# A minibinder against a lambda O-like replication protein

The target is a protein from Alcaligenaceae that contains the N-terminal domain of bacteriophage lambda replication protein O. Its site spans a helical surface bearing charged and hydrophobic side chains, along with neighbouring strands and loops.

Target sequence: MARKTTSPRQNRDGSRFLALPHVVLESEAFKSLTGHQIKLLLDIAMQLNKGNVNNGRLQASWRYLSEDRGWTSKDTINRALVALQERGLIFCTRQGSFPKSTSWFAVTWMPLYHHSDMHCGPQSLPRGAYAHWQEKITSSCTETGPTKSPIGPKFVQENSIIGPKTVPMEGKIAIS

Starting minibinder, 80 residues: QDDDEEEFYEDLQRYQRRLYARQFERYFERYKQGENLEEFRQYLGFFLYNFSPEEFAELYPDNPELRDFFYYLMRNFRFQ

Folding the sequences together gives this model.
Amino acid sequence: MARKTTSPRQNRDGSRFLALPHVVLESEAFKSLTGHQIKLLLDIAMQLNKGNVNNGRLQASWRYLSEDRGWTSKDTINRALVALQERGLIFCTRQGSFPKSTSWFAVTWMPLYHHSDMHCGPQSLPRGAYAHWQEKITSSCTETGPTKSPIGPKFVQENSIIGPKTVPMEGKIAIS
Amino acid sequence: QDDDEEEFYEDLQRYQRRLYARQFERYFERYKQGENLEEFRQYLGFFLYNFSPEEFAELYPDNPELRDFFYYLMRNFRFQ
Repeated sequence: MARKTTSPRQNRDGSRFLALPHVVLESEAFKSLTGHQIKLLLDIAMQLNKGNVNNGRLQASWRYLSEDRGWTSKDTINRALVALQERGLIFCTRQGSFPKSTSWFAVTWMPLYHHSDMHCGPQSLPRGAYAHWQEKITSSCTETGPTKSPIGPKFVQENSIIGPKTVPMEGKIAIS
Repeated sequence: QDDDEEEFYEDLQRYQRRLYARQFERYFERYKQGENLEEFRQYLGFFLYNFSPEEFAELYPDNPELRDFFYYLMRNFRFQ
């Protein structure tokens, strides 16, 4: 008797897929993205091949995005590219120079697969940089209780001791 | 079509260079505060590859300390 149970993991479309780590999806960097920025991240990351050996040569050219991916505005794409880089989700490994070369990108949740034509070294990829990004307006500590009349009293007796763990060799750098 | 692609790259490069300059300034301020520079070291090669001294000086005309730091790194740091 043949047992033909379908695994929940079986690819019913017979197509490749993109895996996104939950640590990326749960990051403040990712949660701050607009719809356009999320779409662009996907349009870049889906180019990762088997084994991710092209991480660092992912493309975001106007021709590719406008002709194959449904984008219609160069400025929207470019602002999204900057937003993704600022949040540490992608890294530019080569700045394109028309007409000879295109810009290359890496996602920061996979290792860089270095190529000699990159404008960076093999250790340059900021792995996991998205985990350190913070919204520049982070003063959301303000309380918002409907019954609280006082505006922001800080009676927390919390006392953080900033230890003397300073750089041991400050002033050792010769400037000349 | 070629004009569109050229404009796209020129605009992107301009946006990215402003971003990189802000990141470099931010790391320099942290360096002055004595913070660990391991993260900065990973970025440093990229900054030094992508800026000439003249271009960097144009972005920060009023910050000679930052420019001196950039020149110091160019002379004393080799990324791989």

The binder's first helix runs from target Trp62, Lys74 and Phe98 toward target Gln85 and Glu86, while its second helix meets target Phe91 and His119. All structures and outcomes here are computed, and no binding has been measured.

## The acidic tip of the first helix

The first trial makes Asp4Glu. In silico, the variant's affinity is on par with that of the starting design. Binder Asp4 forms a salt bridge with target Lys74, whereas the longer glutamate only grazes that lysine and target Trp62. This particular bridge appears dispensable, but the edit offers no advantage and Asp4 stays.

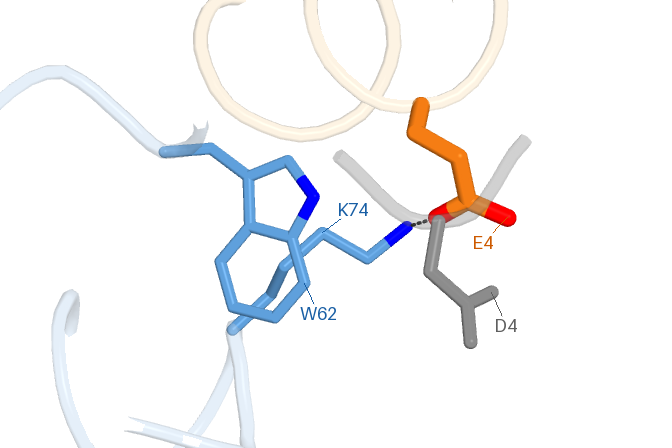
Asp4Glu beside target Trp62 and Lys74, with the old side chain gray, the new one orange and target residues blue. In every panel, a dashed line is a polar contact in that particular model; the discussion ignores those that don't recur across predictions.

For the variant combining Glu5Gln, Glu6Pro and Tyr43Phe, predicted binding deteriorates. Binder Glu5 hydrogen-bonds to the backbone of target Trp62 and Arg63; glutamine bonds to target Lys74 instead, and binder Asp4 and Glu7 lose their salt bridges to that lysine. The proline preserves contact with target Phe98, while the new phenylalanine in the second helix leaves target Phe91 and Pro126. A disrupted acidic cluster is a plausible cause, though no edit is isolated. None is kept.

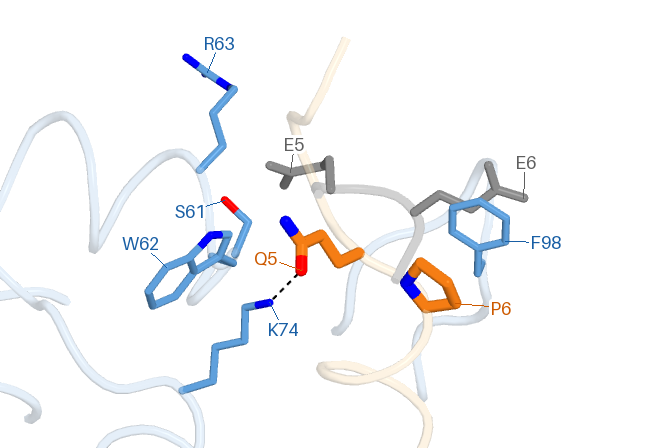
Glu5Gln and Glu6Pro near target Trp62, Arg63, Lys74 and Phe98.

## The second helix and the loop at target His119

Tyr9Gly, Gln42Thr and Tyr49Phe together leave predicted affinity about level. Glycine gives up binder Tyr9's contacts with target Phe98 and Thr102. Threonine gains a hydrogen bond to the backbone of target Ser124, which glutamine scarcely reaches, and phenylalanine rests against target His119 as tyrosine does. Gains and losses may cancel, and the starting design stands.

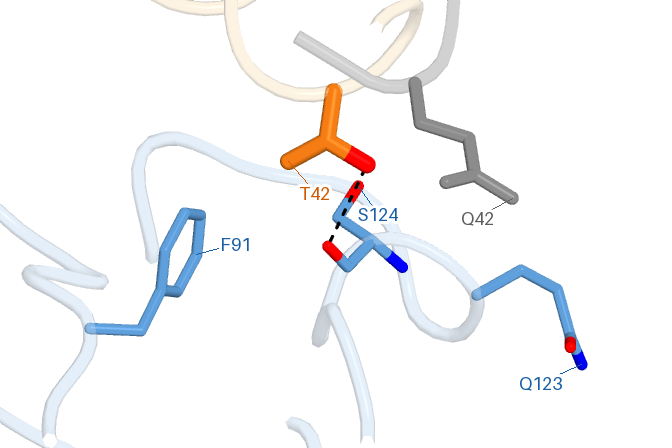
Gln42Thr with target Phe91, Gln123 and Ser124.

Tyr49Arg, made alone, is expected to strengthen binding. Arginine lies against target His119 just as tyrosine does, so the local contact does not explain the gain. The binder shifts, however: its Arg26 pairs with target Glu86, its Phe46 reaches target Thr93 and its Tyr15 meets target Arg79, while some contacts with target Gln85 and Cys92 lapse. The benefit may come from this reseating. The variant becomes the best design so far.

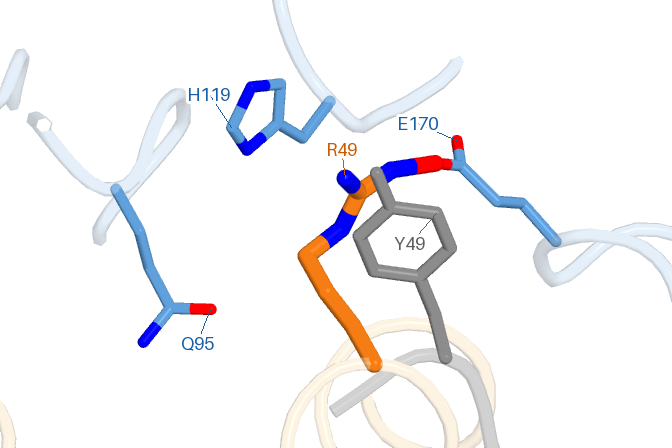
Tyr49Arg near target Gln95, His119 and Glu170, with the old binder laid onto the new pose.

## The pocket at target Trp62 and the loop at target Gly96

The next trial combines Phe8Val, Gln42His and Phe69Tyr. On this prediction, binding would be far weaker, and the edits are dropped. Binder Phe8 sits among target Ser61, Trp62, Lys74, Ile77 and Asn78, while binder Gln42 and Phe69 touch target Ser124 and Phe155, respectively. The variant cannot be placed reliably, so its contacts are unknown. Valine is plausibly too small to replace the ring, although the other edits may contribute.

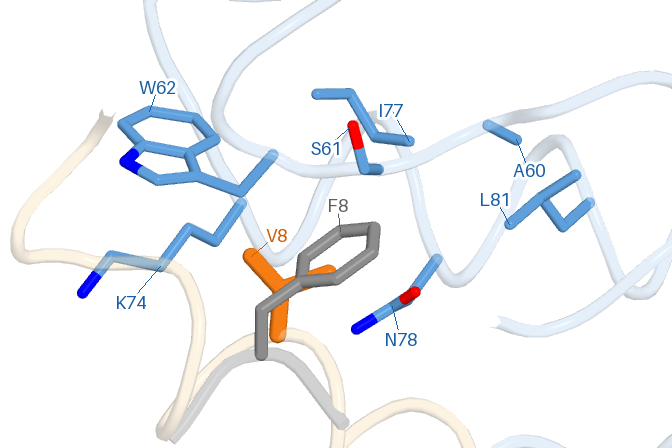
Phe8Val among target Trp62, Lys74, Ile77 and Asn78, with the variant laid onto the earlier design's pose.

Here Tyr9Phe, Arg26Leu and Arg49Tyr are examined. Modelled binding is greatly diminished. Without its hydroxyl, binder residue 9 loses a hydrogen bond to the backbone of target Ser103, though it stays against target Gly96 and Phe98. Leucine cannot keep arginine's salt bridge to target Glu86. The restored tyrosine hydrogen-bonds to target His119, yet it undoes the earlier favorable edit, which likely accounts for part of the decline. All three are discarded.

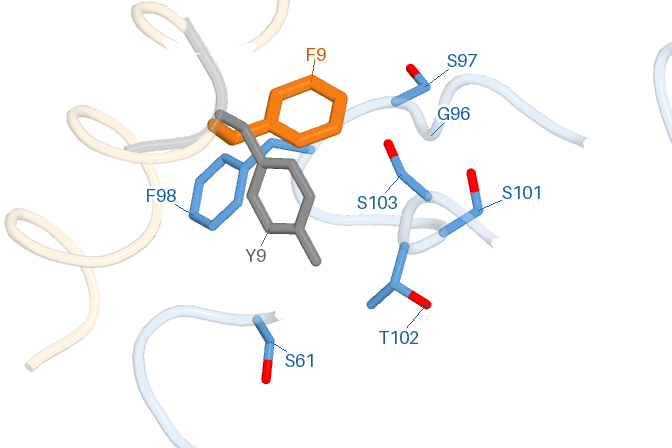
Tyr9Phe beside target Gly96, Ser97, Phe98 and Ser103.

With Tyr9Gln, Gln13Asn and Arg18Gly, all in the first helix, computed affinity improves over the best design so far. Binder Gln9 gives up tyrosine's contacts with target Phe98 and Thr102, but still touches target Gly96 and hydrogen-bonds to target Ser103. Binder Asn13 bonds to the backbone of target Gly96, where the longer glutamine has no stable partner. Binder residue 18 makes no lasting contact in either form. A better polar fit to the loop is a reasonable inference, though the credit cannot be divided. All three edits are carried forward with Tyr49Arg.

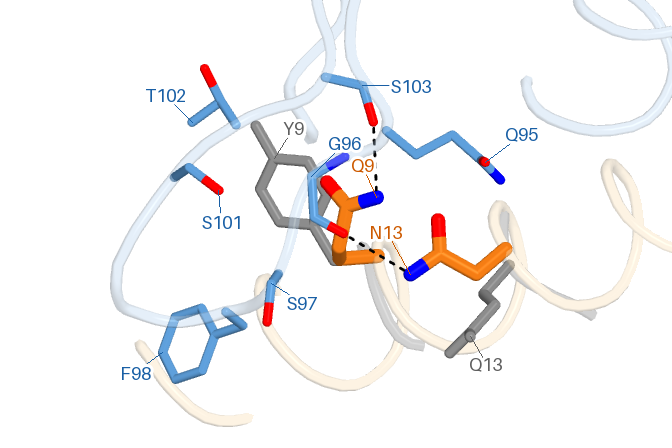
Tyr9Gln and Gln13Asn near target Gln95, Gly96, Phe98 and Ser103.

For the Asn50Tyr variant, binding is predicted to deteriorate. Binder Asn50, in the second helix, hydrogen-bonds to target Gln95. Tyrosine merely leans on that residue, and nearby binder Phe46 loses contact with target Thr93 and Gln95. A compact amide seems to suit this spot better than a bulky ring, and Asn50 is retained.

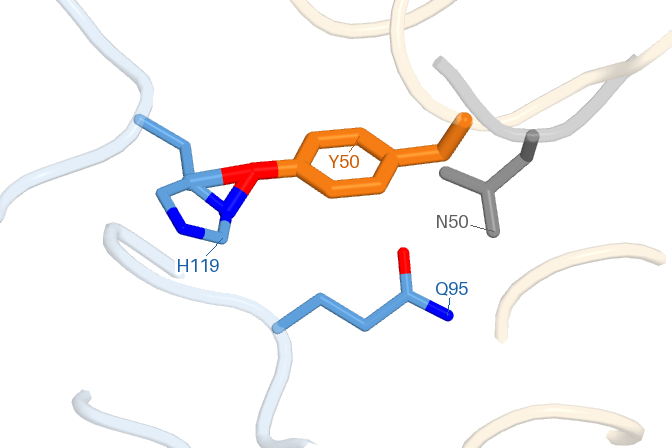
Asn50Tyr with target Gln95 and His119, with the old binder laid onto the new pose.

## Along the first helix

Leu12Phe gives about the same predicted affinity. Binder Leu12 touches target Asn78 and Leu81; phenylalanine keeps the latter and extends to target Cys92, Ser103 and Phe105. Meanwhile, the backbone of binder Phe8 loses its hydrogen bond to target Asn78, and the second helix sheds contacts with target Gln95 and Pro126. The larger ring apparently trades one set of contacts for another, so leucine stays.

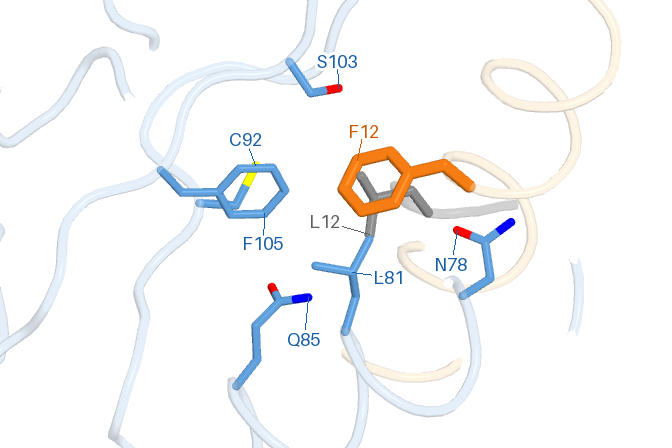
Leu12Phe among target Asn78, Leu81, Cys92, Ser103 and Phe105.

Tyr15Leu is expected to leave binding essentially unchanged. Leucine preserves tyrosine's packing against target Asn78 and Val82, but loses the hydrogen bond to target Asp75 and the contact with target Arg79. Those interactions seem to add little, perhaps because water competes for the polar groups. The edit is not adopted.

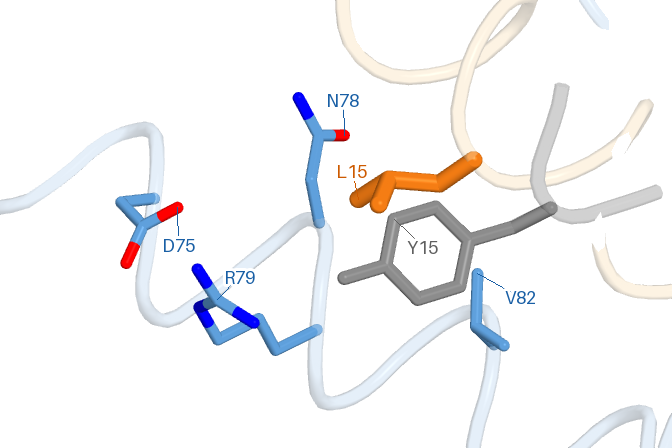
Tyr15Leu facing target Asp75, Asn78, Arg79 and Val82.

Leu19Arg, Tyr20Phe and Tyr72His would, on this prediction, make binding weaker. Arginine keeps leucine's contacts with target Gln85 and Glu86, hydrogen-bonds to the former and reaches target Val82. Binder residue 20 only skims the target in either form, and histidine, in the fourth helix, gains a contact with target Pro164. Although binder Gln42 leaves target Pro126, the contacts do not clearly explain the decline. The edits are set aside.

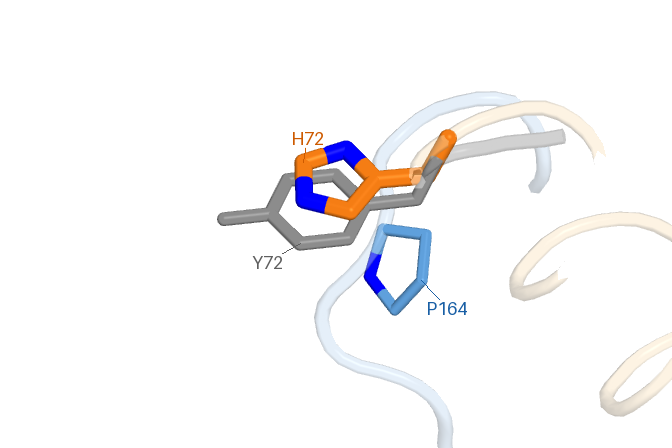
Tyr72His beside target Pro164, with the old binder laid onto the new pose.

Here the edits are Gln9Glu, Arg22Ile and Phe77Asn. Predicted binding is diminished. Glutamate still hydrogen-bonds to target Ser103, now to its backbone too, but loses glutamine's contact with target Gly96. Isoleucine removes binder Arg22's salt bridge to target Glu86, while binder loop residue 77 has no stable contact before or after. The lost bridge or the cost of desolvating a new charge may be responsible. None of the edits is kept.

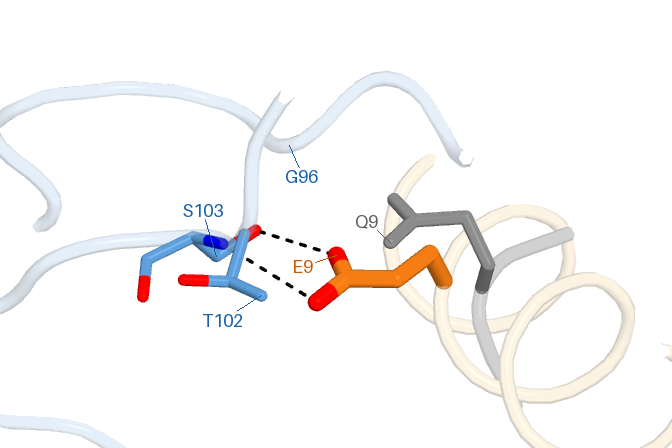
Gln9Glu near target Gly96, Thr102 and Ser103, with the old binder laid onto the new pose.

With Gln9His, Asn13His and Leu19Lys, computed affinity falls far below that of the best design so far. The edits replace both binder amides that bond to target Ser103 and Gly96, along with the leucine beside target Gln85 and Glu86. No trustworthy arrangement of the complex emerges. Rigid histidine rings may fit the loop poorly, but the lysine cannot be excluded as a cause. The variant is discarded.

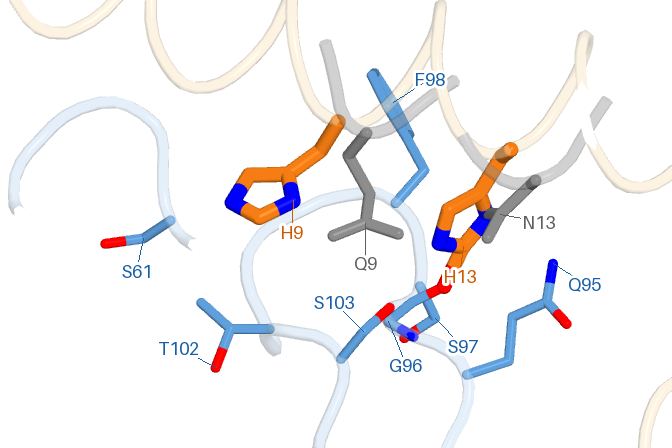
Gln9His and Asn13His near target Gln95, Gly96, Phe98 and Ser103.

## Around target Lys74

For the Asp4Ser variant, predicted binding persists about unchanged. Serine replaces the salt bridge to target Lys74 with hydrogen bonds from its side chain and backbone. Together with Asp4Glu, this suggests a position that accepts different polar residues and needs no charge. Asp4 remains.

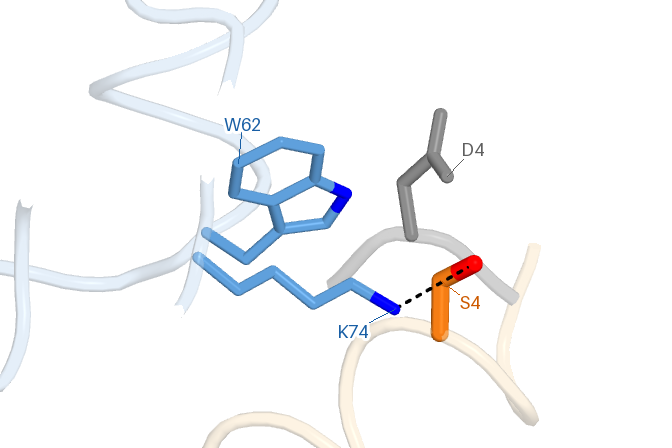
Asp4Ser beside target Trp62 and Lys74.

Phe8Asp, Asp68Thr and Tyr71Ile bring a large loss of predicted affinity. Aspartate touches target Trp62 and forms a salt bridge with target Lys74, but abandons phenylalanine's contacts with target Ser61, Ile77 and Asn78. Binder Asp4 also loses its own bridge to the lysine. The two fourth-helix positions make no lasting target contact before or after, which points to the missing ring, although an effect on the binder's fold is possible. The edits are dropped.

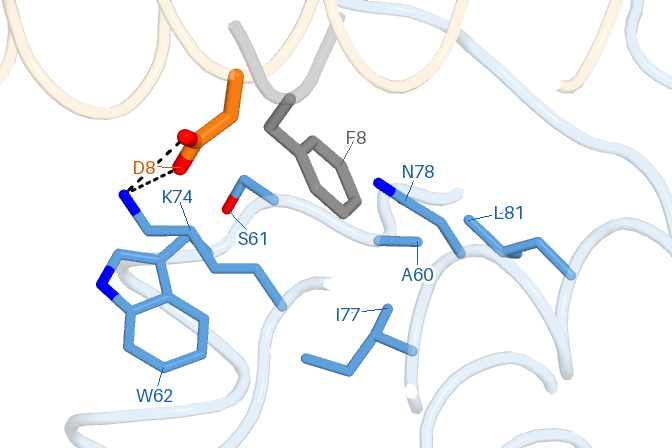
Phe8Asp among target Ser61, Trp62, Lys74, Ile77 and Asn78.

## The interface as a whole

The best design overall carries Tyr9Gln, Gln13Asn, Arg18Gly and Tyr49Arg. It is predicted to bind far better than the starting design, and its interface is modelled with confidence.

Final sequence: QDDDEEEFQEDLNRYQRGLYARQFERYFERYKQGENLEEFRQYLGFFLRNFSPEEFAELYPDNPELRDFFYYLMRNFRFQ

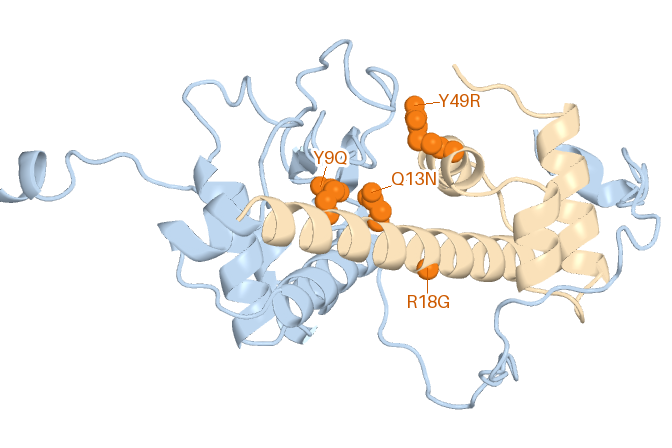
The final complex, with the target pale blue, the binder pale orange and side chains that differ from the start as orange spheres.

The predictions favor a first helix anchored by a large hydrophobic ring at position 8, between target Trp62 and Ile77. Both variants lacking it fare far worse, though each carries other edits. Beside it, they favor keeping binder Glu5 against the target backbone and acidic residues near target Lys74. Neutral amides at binder positions 9 and 13 suit target Ser103 and Gly96, while binder Leu19 and Arg22 serve the surface around target Glu86.

On the second helix, the favored arrangement has Phe46 against the target strand, a small hydrogen-bonding residue at 50 and arginine at 49, the only gain traced to a single edit. Binder positions 4, 12 and 15 are more forgiving, accepting the polar alternatives tried at 4 and the hydrophobic ones at 12 and 15.

The predictions argue against small or charged residues at 8 and tyrosine at 50. More tentatively, because the edits come in groups, they disfavor disturbing positions 5 and 6, placing histidines at 9 and 13, adding positive charge at 19, and replacing the arginines at 22 or 26 with hydrophobic residues.